# Shaping a nanobody against a colicin immunity protein

An exposed phenylalanine sits among helical and loop residues in this site on a colicin immunity protein from Pseudomonadota. The structures and binding outcomes described here all come from computation rather than measurement.

Target sequence: MSVQLILFAKSYVSGRISADIFSEAYMELWKIERDNCFLNKDGKILSESLFSIFCLADMYNGEDDKEDYEFDADLLLRKVGEIISNSGF

Starting nanobody: DVQLVESGGGLVQPGGSLRLSCAASGFGFTILSAGWFRQAPGKEREFIGGINAIRGTTYYAVSVKGRFTISRDNSKNTLYLQMNSLRPEDTAVYYCAALASFGGNIDYVTLYWGQGTLVTVSS

The two are predicted to dock like this:
């Protein structure tokens, strides 16, 4: 039951937490859901949305040494918001 | 646009091995992340594993860890899933997914899905 992950991502989009905190926490929570086999109980839309957000968080770097292929906080927030909006959750 | 085409599925006996390929085609794209999913008859789509294509880090579902390996061929824009010690429970349609950017502009990133390839594990 991975609905907590999408609700957590909605809290991030609402401006409640920073990109640094969100990316680290979301990736760890996603791994916990994976390890407990809860991800395989999600419908297609939720499953795809949660994986998309994981991939985005994995590309985030808030440090000064950010590479061109990495996401800054503004891009991460925008893309996560788009995924949530398209998901209907 | 990027097109993902999976191949390498087929019929295999329990304990056997298969190697799936996911070929990405298109113009001006870079693969940032990729992964494999599967869907067994009557079940929801299951995450299998993924790779950060830039850093090279991999991550796997518990159900396949130690048996499946994700790799990529940098020269061919191709993602592989090596499946060993196959079980009847691994029978499913296998899908690849990839997060891609275009023209070096990370503002234009999209997740793409392939059409799937069938793997049947049966005696």
């Amino acid at each position: 039951m991975s609905v907590q992950l999408i609700l957590f991502a909605k809290s991030y989009v609402s401006g409640r937490i920073s990109a640094d905190i969100f990316s680290e926490a979301y990736m760890e929570l996603w791994k916990i859901e994976r390890d407990n086999c809860f991800l395989n109980k999600d419908g297609k839309i939720l499953s795809e949305s949660l994986f998309s957000i994981f991939c985005l968080a994995d590309m985030y770097n808030g440090e000064d040494d950010k590479e061109d292929y990495e996401f800054d906080a503004d891009l991460l927030l925008r893309k996560v918001g788009e995924i949530i909006s398209n998901s209907g959750f | 646009d990027v097109q993902l085409v999976e191949s390498g599925g087929g019929l295999v006996q329990p304990g056997g091995s298969l190697r799936l390929s996911c070929a990405a085609s298109g113009f001006g794209f870079t693969i940032l992340s990729a992964g494999w999913f599967r869907q067994a008859p009557g079940k929801e789509r299951e995450f299998i594993g993924g790779i950060n294509a830039i850093r090279g880090t991999t991550y796997y579902a518990v159900s396949v860890k130690g048996r499946f390996t994700i790799s990529r061929d940098n020269s061919k824009n191709t993602l592989y899933l090596q499946m060993n010690s196959l079980r009847p429970e691994d029978t499913a349609v296998y899908y690849c997914a990839a997060l891609a950017s275009f023209g070096g502009n990370i503002d234009y990133v999209t997740l793409y899905w392939g059409q799937g390839t069938l793997v049947t594990v049966s005696s």

Numbering is sequential along each chain, not by an antibody scheme. Each step alters the nanobody, starting from and compared with the best design so far.

## Step 1: R55W

Q: What does R55W in CDR2 do?

A: Predicted binding is reduced, so R55 stays. Arginine forms salt bridges with target D58 and E70 and hydrogen-bonds to the D58 backbone. Tryptophan cannot be placed reliably, but losing a positive charge beside two acids is a likely cost.

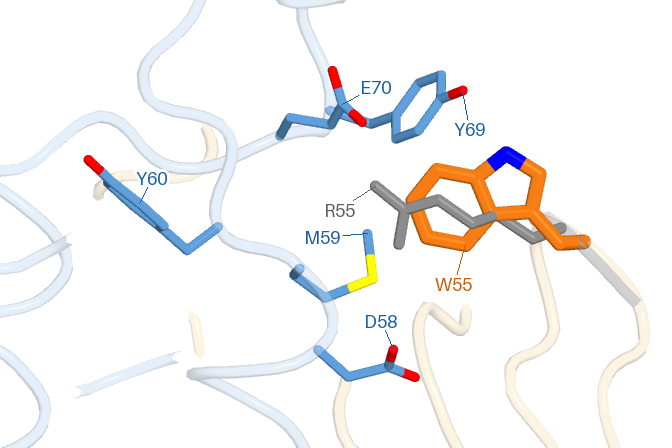
R55W near target D58, Y69 and E70, with the old side chain gray, the new one orange and target residues blue. Each close-up shows one of several predicted models, with close polar atoms joined by dashes; the description keeps to bonds found in a majority of the models.

## Step 2: A97L and L111Y

Q: How do A97L and L111Y fare together in CDR3?

A: They reduce predicted binding and are dropped. Beforehand, A97 grazes target F51 and L111 rests against it. Both replacements have uncertain positions, leaving the cause unclear.

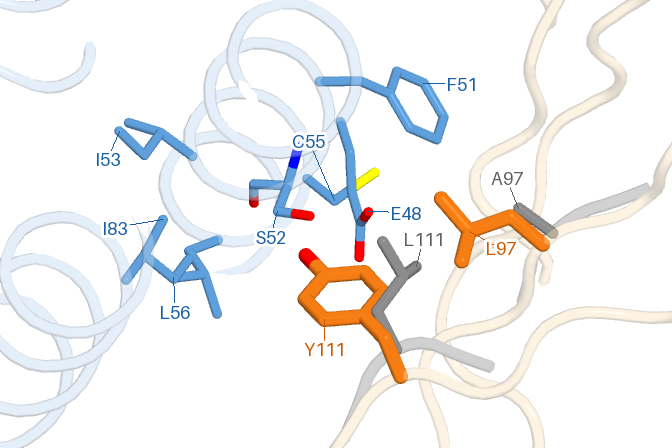
A97L and L111Y near target E48, F51, S52 and L56.

## Step 3: L111Y

Q: What about L111Y alone?

A: Predicted binding is essentially unchanged, and leucine stays. Tyrosine trades target F51 for E48 and S52. This suggests that the loss in step 2 involves A97L, alone or in combination.

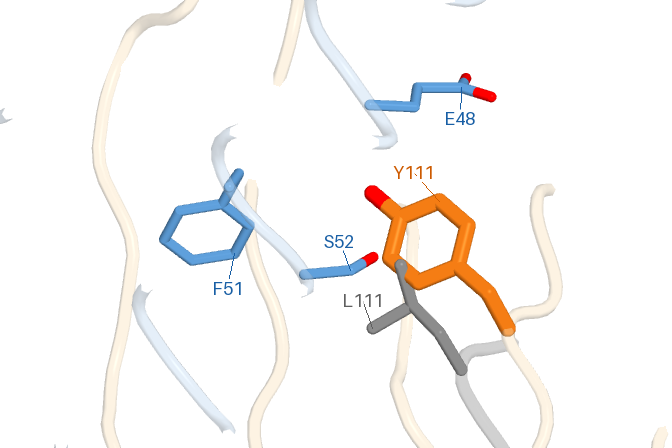
L111Y beside target E48, F51 and S52.

## Step 4: D107E and T110E

Q: What follows from D107E and T110E in CDR3?

A: Predicted binding holds about level, and neither is kept. Position 107 retains its salt bridge to target R78 but loses a backbone hydrogen bond to K79. Position 110, previously without a stable contact, brings a negative charge near target E82.

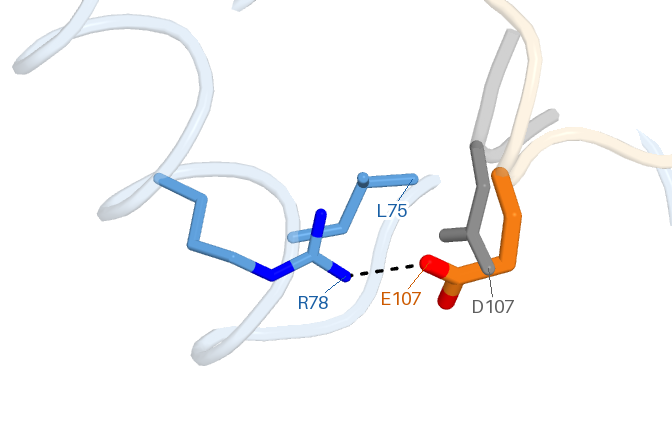
D107E beside target L75 and R78.

## Step 5: I54V

Q: Does I54V in CDR2 matter?

A: It leaves predicted binding much the same, and I54 remains. Both side chains touch target Y69, so isoleucine's extra carbon seems dispensable.

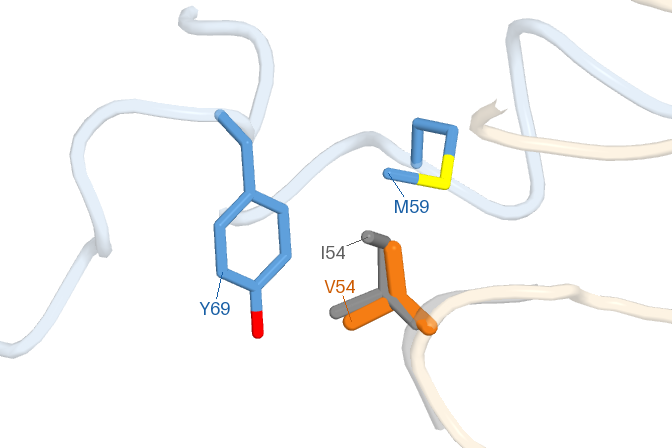
I54V near target M59 and Y69.

## Step 6: L111F

Q: What happens with L111F in CDR3?

A: Predicted binding is greatly improved, and F111 is carried forward. Where leucine meets target F51, phenylalanine lies against S52, C55, L56 and I83. Its ring probably buries this largely nonpolar patch well. Tyrosine sits differently in step 3, perhaps because its hydroxyl is costly to bury here.

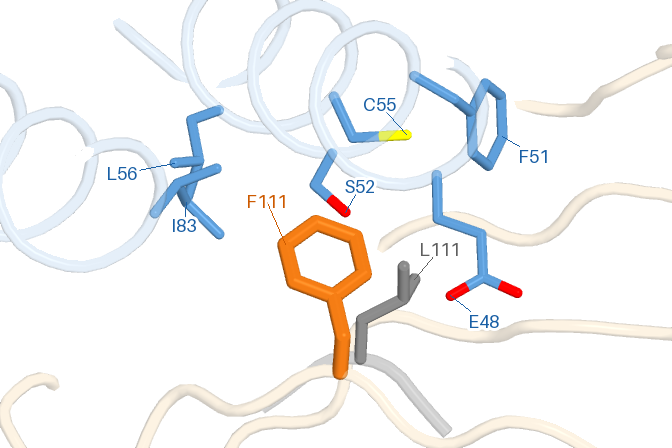
L111F among target F51, S52, C55, L56 and I83.

## Step 7: Y59R

Q: How does Y59R in CDR2 compare?

A: Predicted binding is reduced, so Y59 stays. Tyrosine touches target K31 and F54 and hydrogen-bonds to D58. Arginine keeps F54 and forms a salt bridge with D58, but loses K31, while binder Y60 loses its backbone hydrogen bond to target R34. The charge pair apparently cannot compensate.

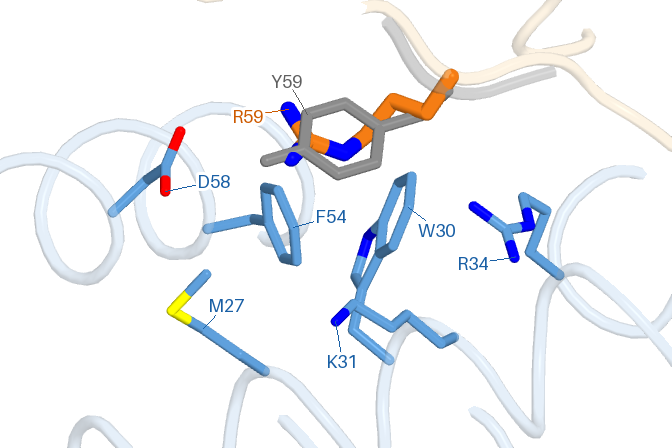
Y59R near target K31, R34, F54 and D58.

## Step 8: V109A

Q: What is the effect of V109A in CDR3?

A: It improves predicted binding and is kept. Alanine gives up valine's packing against target F71 and K79 but preserves the backbone hydrogen bond to K79. Binder D107 gains a backbone hydrogen bond to target R78, so a smaller side chain may let the loop settle better.

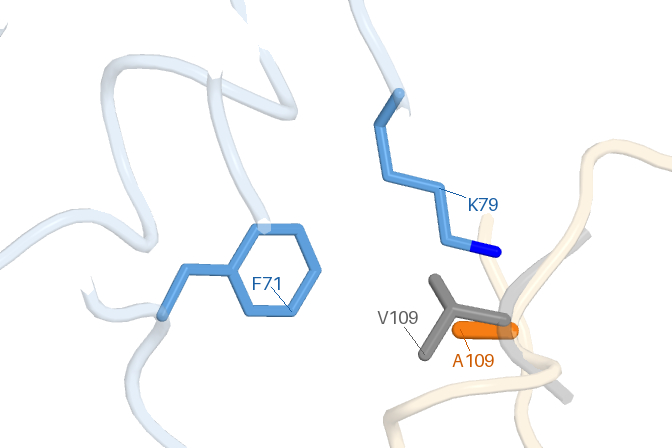
V109A beside target F71 and K79.

## Step 9: D107E

Q: What does D107E do by itself?

A: Predicted binding is about unchanged, and D107 stays. Glutamate exchanges a backbone hydrogen bond to target R78 for a salt bridge and keeps the bond to K79, seemingly an even trade.

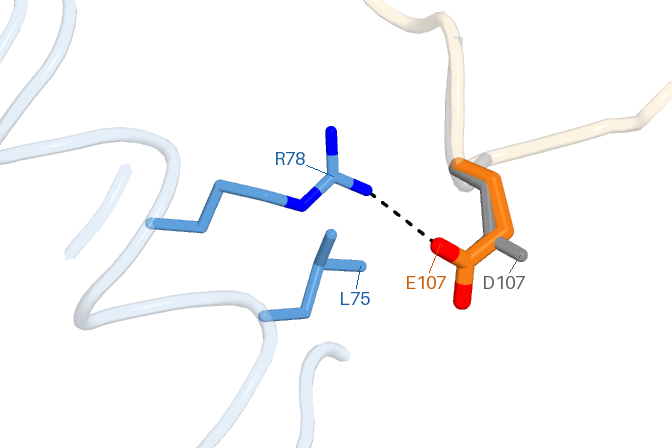
D107E near target L75 and R78.

## Step 10: I106P

Q: How does CDR3 respond to I106P?

A: Predicted binding improves, and P106 joins the best design so far. Proline retains isoleucine's contacts with target Y69, F71 and L75 and adds D68. Its ring restricts the backbone, which may steady CDR3 against this surface.

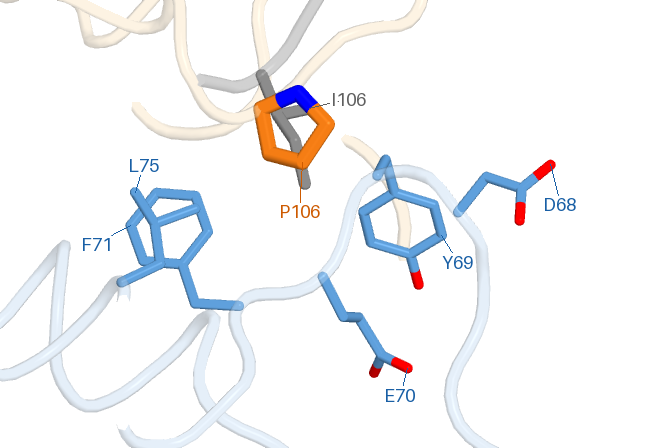
I106P among target D68, Y69, F71 and L75.

## Step 11: S33M

Q: What comes of S33M in CDR1?

A: There is little change in predicted binding, so serine remains. Methionine extends the contact from target C55 to D58 and M59 as well, but touching more residues brings no evident benefit.

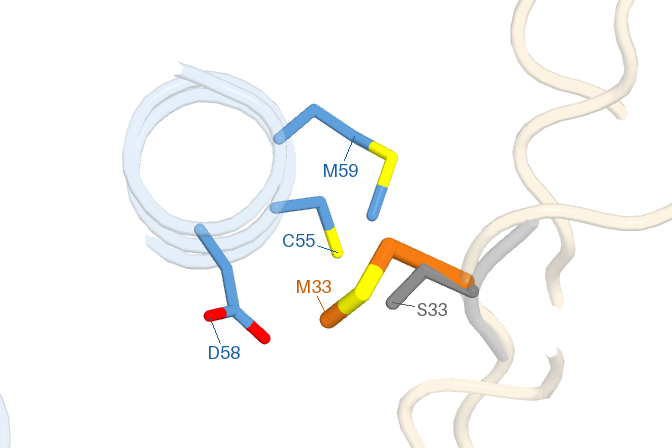
S33M beside target C55, D58 and M59.

## Step 12: L32A

Q: And L32A, also in CDR1?

A: Predicted binding is reduced, and L32 stays. Leucine spans target M59 and Y69, whereas alanine reaches only M59. Binder A109 also loses touch with target F71. Lost nonpolar packing is the likely reason.

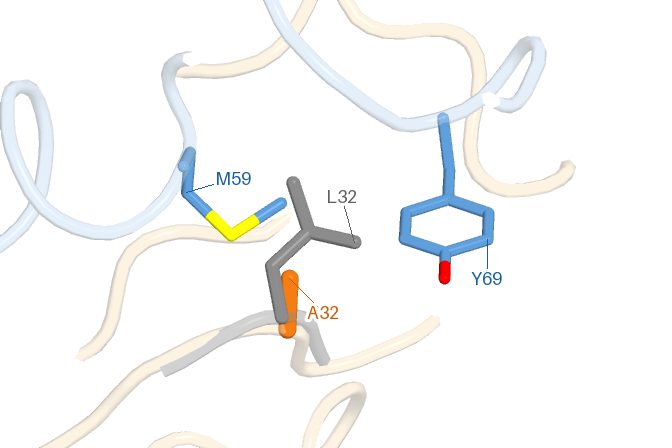
L32A near target M59 and Y69.

## Step 13: A34M

Q: Where does A34M in CDR1 lead?

A: It reduces predicted binding and is discarded. Either residue only brushes target F51. Binder Y59 loses contact with target W30, but the contacts offer no clear explanation.

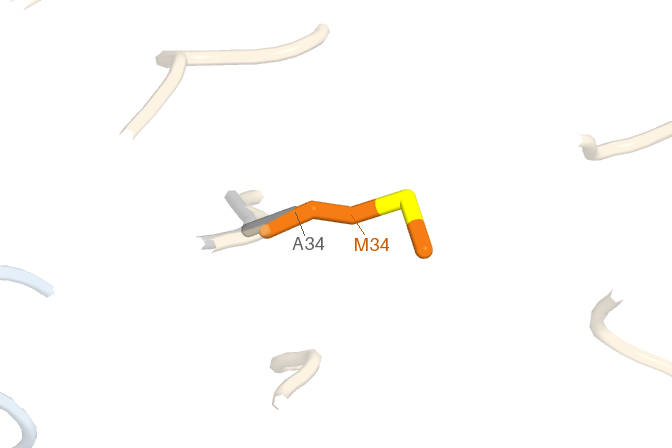
A close-up of A34M in the nanobody.

## Step 14: D107E and Y108T

Q: What if D107E comes with Y108T in CDR3?

A: Predicted binding is improved, and both are kept. E107 adds a salt bridge to target R78 and retains the backbone hydrogen bond to K79, which position 108 only grazes before and after. Binder R55 loses its salt bridge to target D58. D107E alone makes little difference in step 9, so Y108T or the pairing may matter, but neither is isolated in this background.

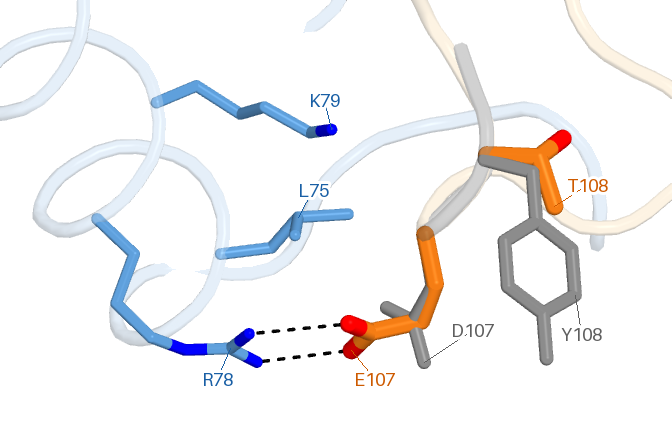
D107E and Y108T near target L75, R78 and K79.

## Step 15: G35V and F111N

Q: What results from G35V in CDR1 with F111N in CDR3?

A: Predicted binding is sharply reduced, and both are dropped. Asparagine hydrogen-bonds to target S52 but abandons C55, L56 and I83. Valine presses on target F51, which glycine scarcely reaches, while binder F47 loses that contact. The uncovered patch and crowding at F51 could each contribute.

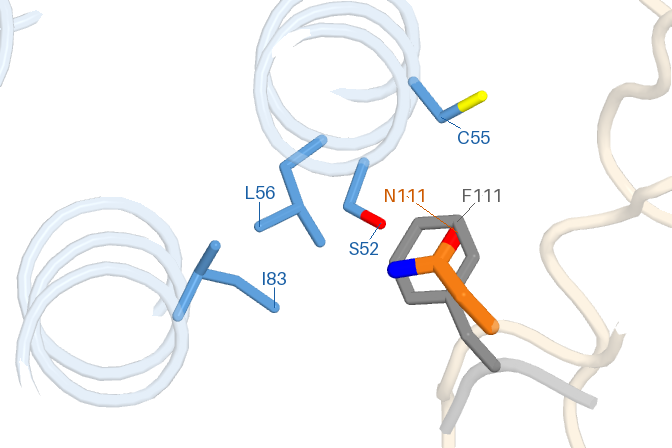
F111N beside target S52, C55, L56 and I83.

## Step 16: L32D

Q: How does L32D in CDR1 fare?

A: The substitution reduces predicted binding and is not kept. Like alanine, aspartate holds target M59 but loses Y69, and binder F111 also loses target I83. Both results point to a preference for leucine's nonpolar reach.

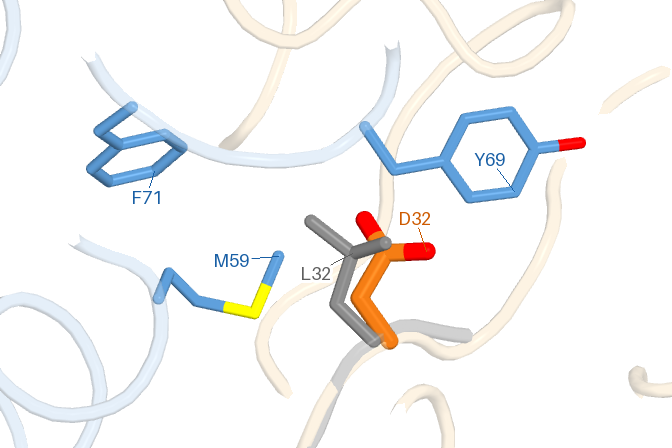
L32D near target M59, Y69 and F71.

## The best design overall

The step 14 design carries I106P, D107E, Y108T, V109A and L111F, all in CDR3. Its predicted binding is greatly improved over the start, and its interface is modelled with confidence.

Final sequence: DVQLVESGGGLVQPGGSLRLSCAASGFGFTILSAGWFRQAPGKEREFIGGINAIRGTTYYAVSVKGRFTISRDNSKNTLYLQMNSLRPEDTAVYYCAALASFGGNPETATFYWGQGTLVTVSS

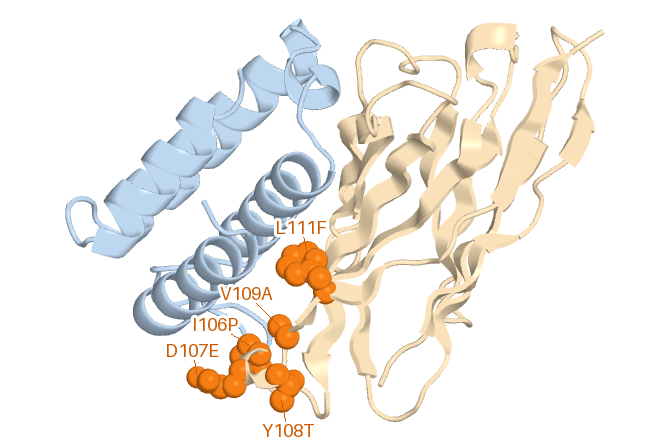
The final complex, with the target pale blue, the nanobody pale orange and side chains that differ from the start as orange spheres.

## What this target wants from a binder

The predictions most strongly favor phenylalanine at binder position 111, covering target C55, L56 and I83. They also favor proline at 106 against target Y69 and F71, a small alanine at 109, and E107 with T108 near target R78 and K79.

Elsewhere they prefer nonpolar L32 across target M59 and Y69, positive R55 near target E70, and aromatic Y59 against target F54. The nanobody's framework residues F37 and F47 cover the exposed target F51, though neither is varied.

The predictions argue against short or acidic side chains at binder position 32, tryptophan at 55, arginine at 59 and methionine at 34. Larger residues at 35 and 97 and asparagine at 111 also look unfavorable, although that evidence comes only from paired substitutions.